# Variants of an antibody Fv against the KAT2A bromodomain

The target is the bromodomain of human histone acetyltransferase KAT2A: KDPDQLYTTLKNLLAQIKSHPSAWPFMEPVKKSEAPDYYEVIRFPIDLKTMTERLRSRYYVTRKLFVADLQRVIANCREYNPPDSEYCRCASALEKFFYFKLKEG

The starting Fv, with heavy (H:) and light (L:) chains each numbered sequentially: VH: QVQLVQSGAEVKKPGSSVKVSCKASGYTFTAYAISWVRQAPGQGLEWIGGIYLRDGSTNYNAKFQGRVTITVDKSTTTAYMELSSLRSEDTAVYFCARRDSARSLEGMDVWGQGTTVTVSS VL: DIQMTQSPSSLSASVGDRVTITCKASQSINKWVAWYQQKPGKAPKFLIYAASNRASGVPDRFSGSGSGTDFTLTISSLQPEDFATYFCQQSYIYPRTFGQGTKLEIK

Structure prediction before any mutation:
């Protein structure tokens, strides 16, 4: 698949994900001041800002790598946070949205 | 300075309603949840319900379902709790509290001063 | 609903003592317990979240531990200002529920 076509496709998809009303918990790396034990619990952190940086550096040489990071945003949230939490509500809404968008493309 | 300031004490008759206000200041109001907790004289703490401010989603303790409504006015950064069909056992101090949902603190980190509601004939 | 059972209901201790208060959940709640301190006539004060993390401004003598169903709040060297009632609270599922409280009296 054409690398520039993949880049443009993933760039547009990531922009749509970041614009979703439920994306706000995942926009930046978790601050230790907000969750002191986060990096002890979550071994492989990821967030939408870091994904943006990875996109720009051409790390996403396949769609599979991009989807894996996005899935990890959701999985990390469910691993760290209580099931009845605002963050897990957002994770579920965002997950539903991006699987819908993946079907379109 | 993060602050929650509640409305003043109320004396109510059985069968009436009370609406307690909770004015928030010193932080981005919509970035946190608001919870309501009560404490009857000499008793422990009892969770009434809460509201997520970003989308207005509410959760109520089933003990109060049908009698309690939690609302917000974003323009005045004020939360409200209305309890209807009051009974003498509803006599308590009612607290609002900010719930820090950032990265799963999920604790009530800032509390209002409390509002005493007395229900008597 | 998840029941939170504290013990003891009350205790007396001296300045400098090590004090331990326990809280048991009726089902596993992972680490999702918070602890609060309440002085007479005042609103509760946030002490511990996620079982073991101190809230901002809470002295180092306060510590929390536990996971699953059994949780402990420890005050390592009791001070006069620690006279209060202590509550645990589960923040795992709705409705949020509190323990019945532990009244700590200074001898």
């Amino acid at each position: 698949k054409d690398p520039d076509q993949l880049y443009t496709t993933l760039k547009n998809l990531l922009a749509q994900i970041k614009s979703h009303p439920s994306a706000w918990p995942f926009m930046e790396p978790v601050k230790k001041s907000e969750a002191p034990d986060y990096y002890e619990v979550i071994r492989f952190p990821i967030d939408l800002k870091t994904m943006t940086e990875r996109l720009r550096s051409r790390y996403y040489v396949t769609r599979k790598l991009f989807v894996a990071d996005l899935q990890r945003v959701i999985a990390n949230c469910r691993e760290y946070n209580p099931p009845d939490s605002e963050y897990c509500r957002c994770a579920s809404a965002l997950e539903k949205f991006f699987y819908f968008k993946l079907k379109e493309g | 300075q993060v602050q929650l300031v509640q409305s003043g004490a109320e004396v109510k008759k059985p069968g009436s309603s009370v609406k307690v206000s909770c004015k928030a200041s010193g932080y981005t109001f919509t970035a946190y949840a608001i919870s309501w907790v009560r404490q009857a004289p000499g008793q422990g703490l009892e969770w009434i319900g809460g509201i997520y401010l970003r989308d207005g989603s509410t959760n109520y303790n089933a003990k109060f379902q049908g009698r309690v409504t939690i609302t917000v006015d974003k323009s005045t950064t004020t939360a409200y709790m209305e309890l209807s069909s009051l009974r003498s056992e509803d006599t308590a101090v009612y607290f609002c509290a900010r719930r820090d949902s950032a990265r799963s603190l999920e604790g009530m980190d800032v509390w209002g001063q409390g509002t005493t509601v007395t229900v008597s004939s | 609903d998840i029941q939170m059972t504290q013990s003891p209901s009350s205790l007396s201790a001296s300045v400098g003592d090590r004090v331990t208060i326990t809280c048991k959940a009726s089902q596993s709640i992972n680490k999702w317990v918070a602890w609060y301190q309440q002085k007479p006539g005042k609103a509760p004060k946030f002490l511990i979240y996620a079982a073991s993390n101190r809230a901002s401004g809470v002295p180092d003598r306060f510590s929390g531990s536990g996971s699953g169903t059994d949780f402990t709040l420890t005050i390592s060297s009791l001070q006069p200002e620690d006279f209060a009632t202590y509550f645990c609270q589960q923040s795992y599922i709705y409705p949020r529920t509190f323990g019945q409280g532990t009244k700590l009296e200074i001898k």

Every structure and every effect on binding described here comes from computation, not experiment.

1. H:L105K puts a positive charge in CDR-H3, replacing a leucine with no stable target contact. The change is likely a setback for predicted binding, so the starting Fv remains the working design. The lysine finds no partner either, but H:S104 trades its hydrogen bond to target N81 for one to the backbone of target E34. Position 105 may act indirectly, through the shape of the loop.

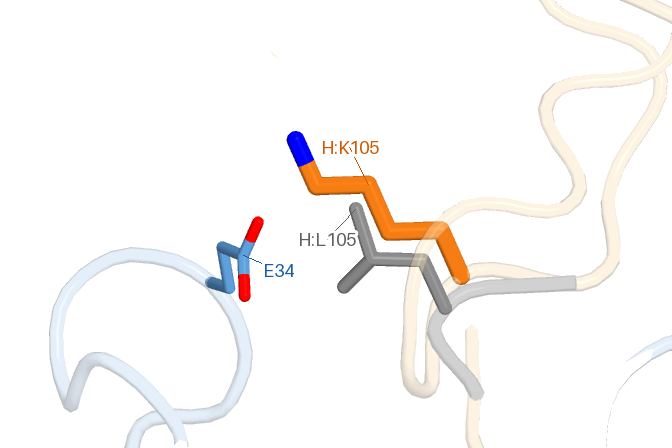
H:L105K near target E34, with the old side chain gray, the new one orange and target residues blue. Only one of the repeated predictions is pictured each time, with dashes for its possible hydrogen bonds; the description keeps to bonds found in a majority of the models.

2. H:S57Y, H:R103P and L:I93R replace a serine that grazes target R89, an arginine against target E34 and an isoleucine against target D84. Swap them in and the Fv ends up a stronger predicted binder, becoming the working design. H:Y57 rests on target R89, H:P103 meets target Y80 and Y87, and L:R93 touches target P83 while forming a salt bridge with D84. Ring packing and charge pairing may both help, though their contributions cannot be separated.

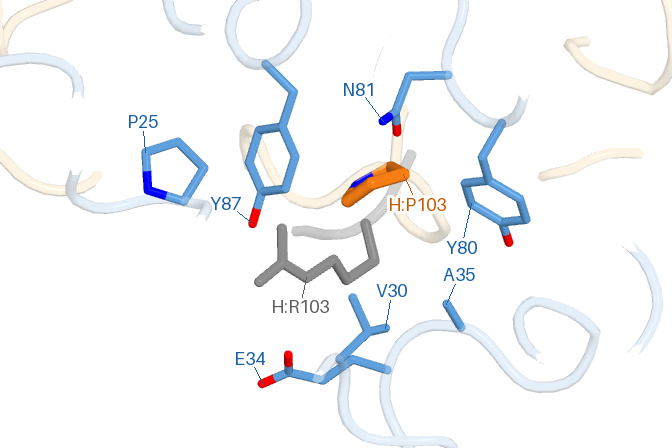
H:R103P among target residues including E34, Y80 and Y87.

3. H:S104G removes a hydroxyl that hydrogen-bonds to the backbone of target E34. The resulting Fv is predicted to bind about as tightly as the working design, which is retained. The glycine bonds through its own backbone to target N81, and the H:S101 backbone bonds to target Y87. These gains plausibly offset the lost bond.

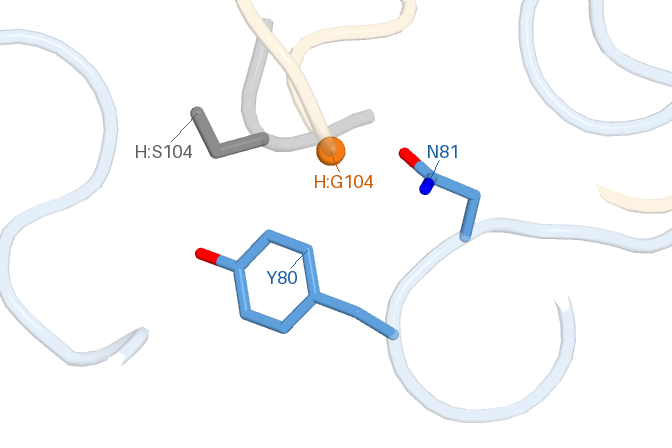
H:S104G beside target Y80 and N81, with the old binder laid onto the new pose.

4. H:A31N alters a CDR-H1 residue that has no lasting contact with the target. Modelled in the complex, the variant is seemingly no different as a binder and is set aside. The asparagine also lacks a partner, which may explain the indifference, although L:R93 loses its salt bridge to target D84.

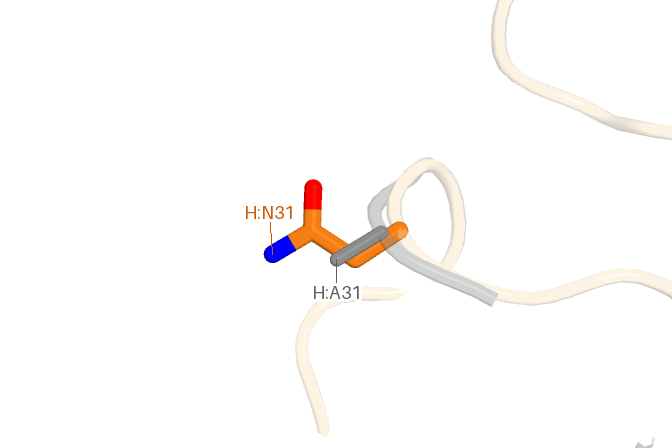
H:A31N, with no target residue close enough to be drawn.

5. H:P103S replaces the proline lying against target Y80 and Y87. Predicted binding strength seems slightly lower than for the working design, so proline stays. The serine touches target Y87 and hydrogen-bonds to E86, but both this position and L:W32 lose contact with target Y80. The new polar bond apparently falls short of repaying the lost packing.

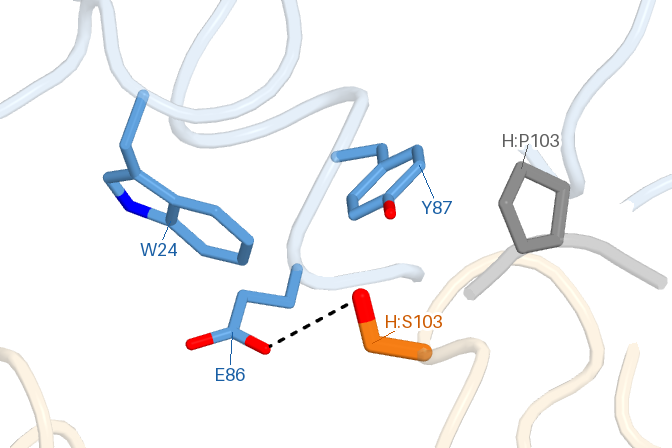
H:P103S near target W24, E86 and Y87, with the old binder superimposed on the new pose.

6. L:Y94F removes the hydroxyl from a CDR-L3 residue that lies against target D84 and bonds to it through the binder's backbone. The computed effect is neutral for binding, and tyrosine is kept. Phenylalanine preserves both contacts, although the neighbouring L:R93 salt bridge disappears. The hydroxyl therefore seems dispensable.

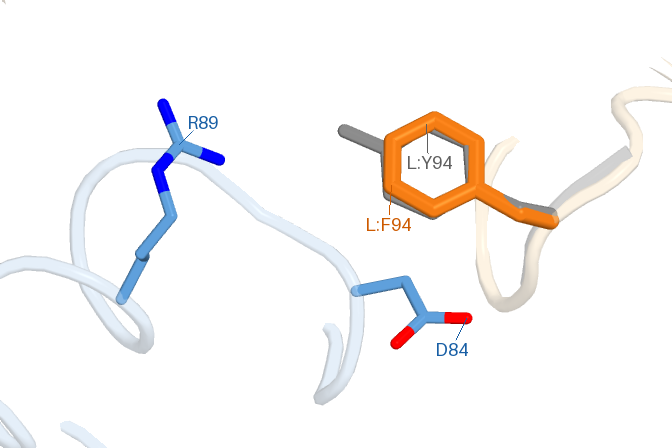
L:Y94F beside target D84 and R89.

7. H:S101F, L:K31R and L:R93N alter three polar contacts: the serine hydrogen-bonds to target E86, the lysine engages target D37 and Y80, and the arginine holds target P83 and D84. The set is likely a large setback for predicted binding and is dropped. H:F101 lies against target W24 and Y87, and L:R31 keeps the salt bridge to target D37, but L:N93 only brushes its former partners. Losing the charge pair with target D84 may contribute, as may the bulk at H:101.

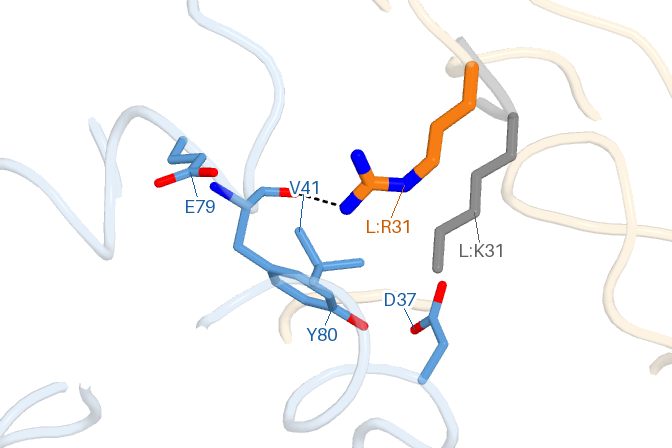
L:K31R with target D37, V41, E79 and Y80.

8. L:K31I removes the CDR-L1 amine that forms a salt bridge with target D37 and a hydrogen bond with Y80. Swap it in and the Fv ends up a slightly weaker predicted binder, so lysine stays. Isoleucine can make neither bond and scarcely reaches target D37. A positive charge here appears modestly useful.

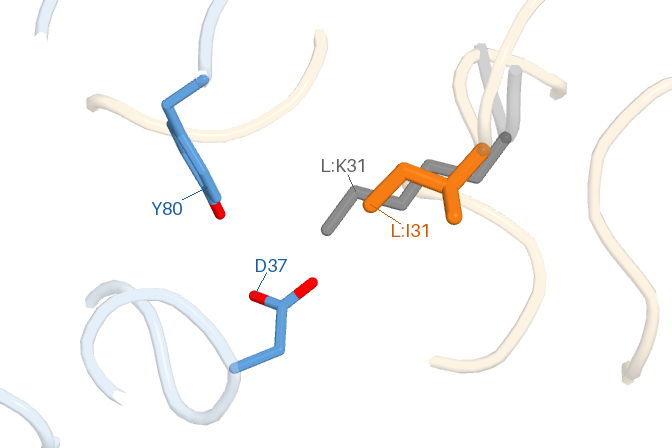
L:K31I beside target D37 and Y80.

9. H:P103L, L:Y92L and L:Y94N replace the proline against target Y80 and Y87 and two tyrosines along target P82, P83 and D84. The resulting Fv is predicted to bind far more loosely than the working design and is discarded. H:L103 merely grazes target E34, while L:L92 retains only target P83, losing its backbone bond to D84. L:N94 keeps its backbone bond but not its packing. Removing three rings at once probably spoils the fit of both loops.

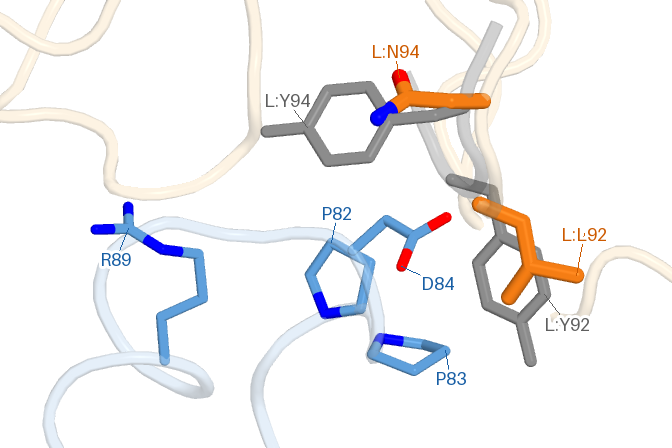
L:Y92L and L:Y94N with target P82, P83, D84 and R89.

10. H:D55Q, H:S104N and L:Y92D change an aspartate paired with target R89, a serine bonded to target E34 and the tyrosine spanning target P82 to D84. Modelled with the target, the variant is seemingly a far weaker binder and is not kept. No reliable bound arrangement emerges, so contacts cannot explain the result. Repulsion between L:D92 and target D84 is one possibility.

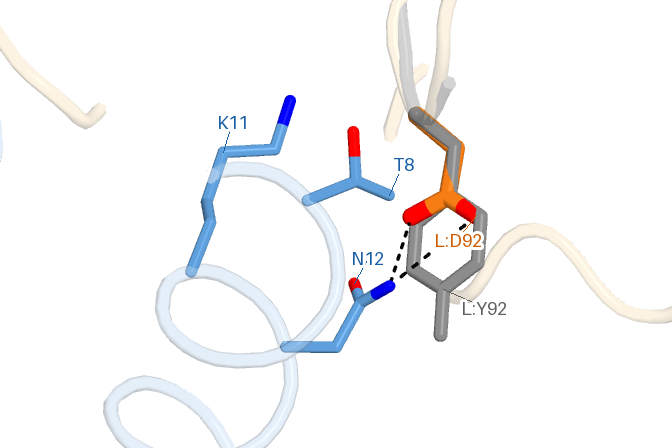
L:Y92D with target T8, K11 and N12, the old binder overlaid on the new pose.

11. H:S101I, L:Y92R and L:R93V replace the serine bonded to target E86 and two neighbours gripping target P82 to D84. Computed binding strength seems far lower than for the working design, which stands. H:I101 contacts target W24 and E86, L:R92 keeps only target P83, and L:V93 hardly reaches target D84. L:R96 also loses its bond to that aspartate's backbone. The loss of this network is a plausible cause, though no single change can be blamed.

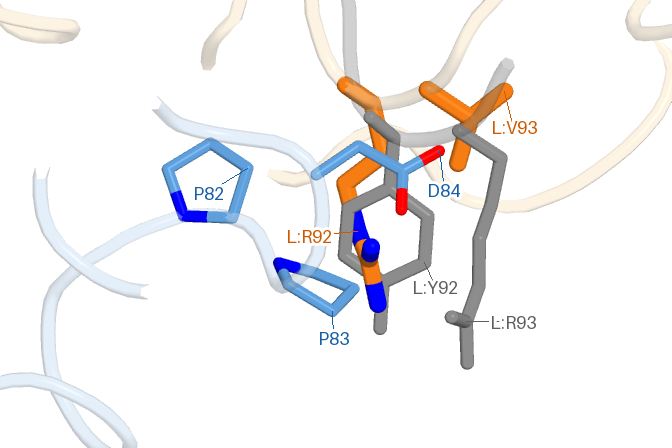
L:Y92R and L:R93V beside target P82, P83 and D84.

12. H:A31N, H:S104G and H:L105S alter two residues without stable target contacts and the serine bonded to the backbone of target E34. The predicted effect is favorable for binding, and all three enter the working design. H:G104 and H:S101 make backbone bonds to target N81 and Y87 respectively, and H:P103 adds target A35. H:N31 and H:S105 have no steady partners. Since the first two changes are each neutral alone, H:L105S or its combination with them probably helps CDR-H3 settle.

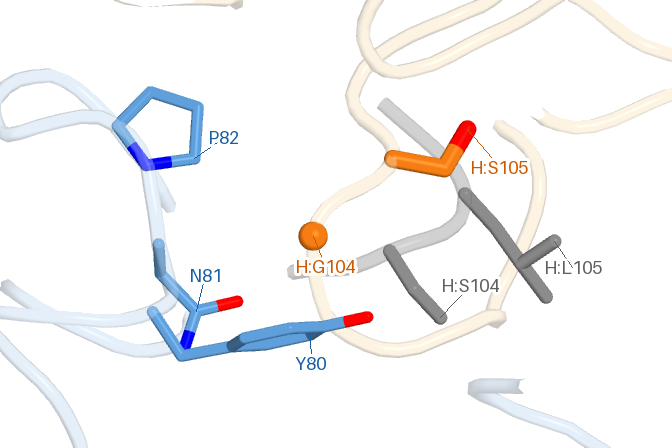
H:S104G and H:L105S near target Y80, N81 and P82, with the old binder laid onto the new pose.

13. H:D55S removes the CDR-H2 carboxylate that forms a salt bridge with target R89. The change is a predicted setback, and aspartate stays. Serine makes no lasting contact, and the salt bridge from L:K31 to target D37 also disappears. The pairing with target R89 seems worth having, even with the like charge of target E86 nearby.

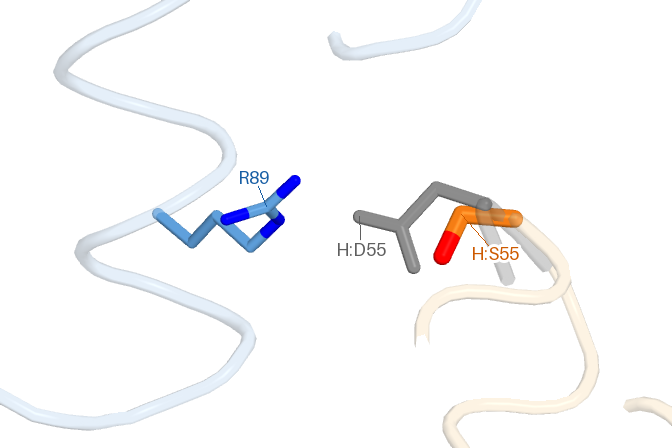
H:D55S beside target R89.

14. H:A102H, L:W32L and L:S91A replace an alanine skimming target E34 and Y87, a tryptophan covering target Y80, N81 and P82, and a serine skimming target P82 and D84. Swap them in and the Fv ends up a far weaker predicted binder, so none is kept. H:H102 bonds to the backbone of target E34, but L:L32 reaches only target P82, which L:A91 just brushes. L:Y92 loses its backbone bond to target D84. Loss of the broad indole surface is a likely contributor, though it is not tested alone.

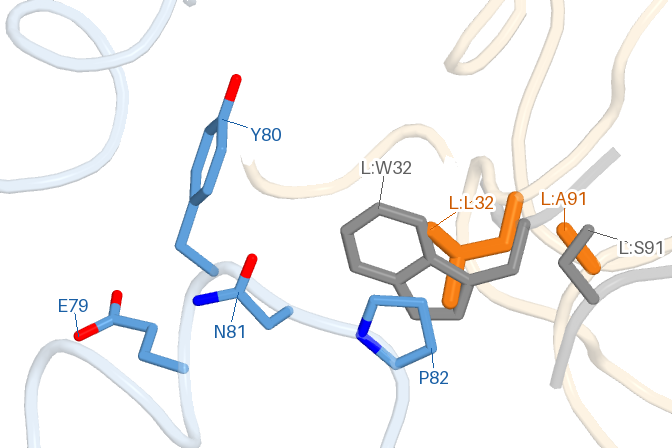
L:W32L and L:S91A with target E79, Y80, N81 and P82.

15. H:L53I, H:G104S and H:S105V change the glycine bonded to target N81 and two residues lacking steady partners. The resulting Fv is predicted to bind more loosely than the working design and is set aside. H:I53 and H:V105 stay unengaged, while H:S104 bonds to the backbone of target E34 and touches A35 and Y80. The backbone bonds to target N81 and Y87 are lost, suggesting that the larger pair at H:104 and H:105 seats the loop less well.

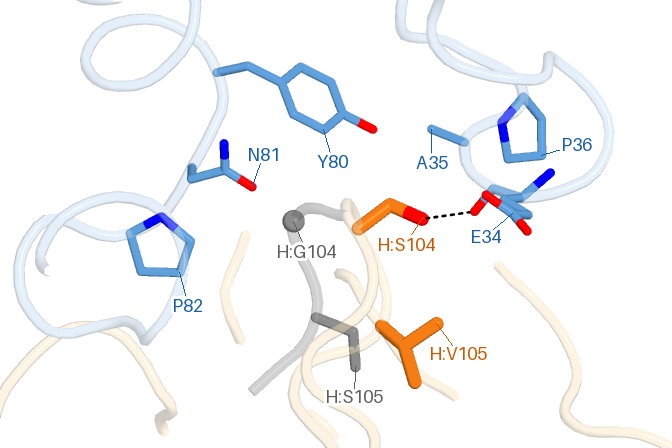
H:G104S and H:S105V among target residues including E34, A35, Y80 and N81.

16. H:Y57D, H:G104Y and L:R93K replace the tyrosine on target R89, the glycine bonded to target N81 and the arginine paired with target D84. In the modelled complex, the variant is seemingly a weaker binder and is dropped. H:D57 forms a salt bridge with target R89, and H:Y104 spreads over target V30, A35, Y80, N81 and Y87. However, H:P103 loses target A35 and Y80, and L:K93 touches target D84 without a salt bridge. The new tyrosine may displace useful contacts, although the other changes could share responsibility.

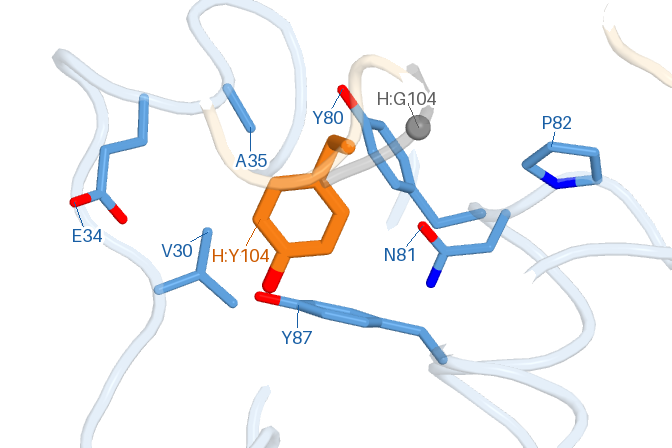
H:G104Y among target residues including V30, A35, Y80, N81 and Y87.

17. H:R99L replaces a CDR-H3 arginine that forms a salt bridge with target E86. Predicted binding strength seems slightly higher than for the working design, and the change is adopted. Leucine makes no stable target contact, so the contacts do not explain the gain.

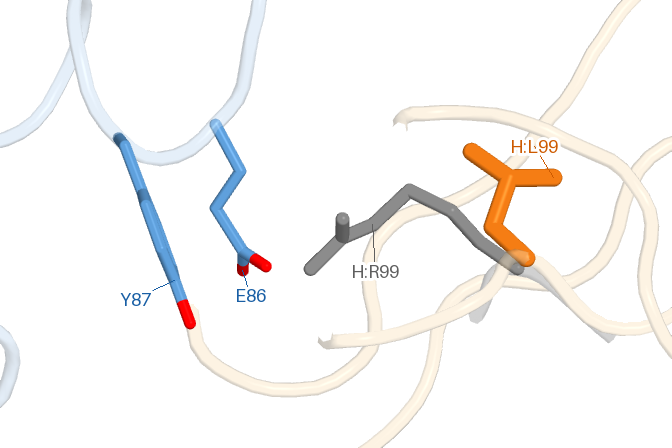
H:R99L near target E86 and Y87.

The best design overall carries H:A31N, H:S57Y, H:R99L, H:R103P, H:S104G, H:L105S and L:I93R. It is predicted to bind far better than the starting Fv, with a confidently modelled interface.

Its sequence is: VH: QVQLVQSGAEVKKPGSSVKVSCKASGYTFTNYAISWVRQAPGQGLEWIGGIYLRDGYTNYNAKFQGRVTITVDKSTTTAYMELSSLRSEDTAVYFCARLDSAPGSEGMDVWGQGTTVTVSS VL: DIQMTQSPSSLSASVGDRVTITCKASQSINKWVAWYQQKPGKAPKFLIYAASNRASGVPDRFSGSGSGTDFTLTISSLQPEDFATYFCQQSYRYPRTFGQGTKLEIK

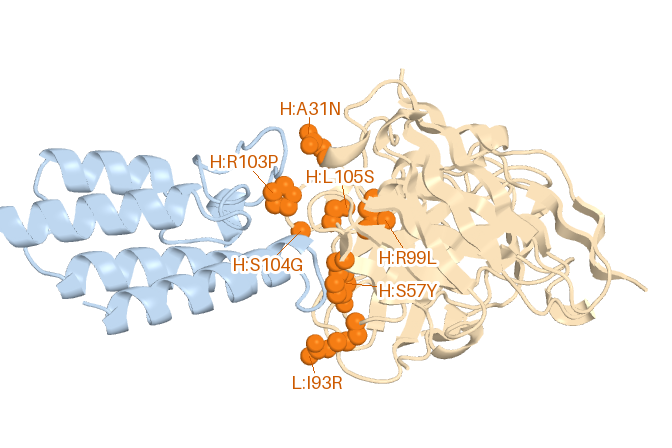
The whole final complex, with the target pale blue, the binder pale orange and side chains that differ from the start as orange spheres.

The predictions favor a binder that covers target Y80 to R89 with rings and backbone hydrogen bonds, supported by complementary charges. On the light chain, this means a broad aromatic at L:32 over target Y80 to P82 and aromatics at L:92 and L:94, whose backbones bond to target D84. Tyrosine and phenylalanine serve about equally at L:94. Arginines at L:93 and L:96 complete the hold on target D84, and a positive charge at L:31 adds a little opposite target D37.

In CDR-H2, the favored arrangement surrounds target R89 with H:Y52, H:Y57 and an acid at H:55, while H:R54 lies against target W24. In CDR-H3, the predictions prefer proline at H:103 against target Y80 and Y87, followed by the small pair H:G104 and H:S105, with leucine slightly ahead of arginine at H:99.

The predictions discourage removing the charges at H:55 and L:31 or enlarging H:104 and H:105. The largest predicted losses all include replacement of L:W32, L:Y92 or L:R93, always alongside other changes, so that cluster is best preserved as a whole.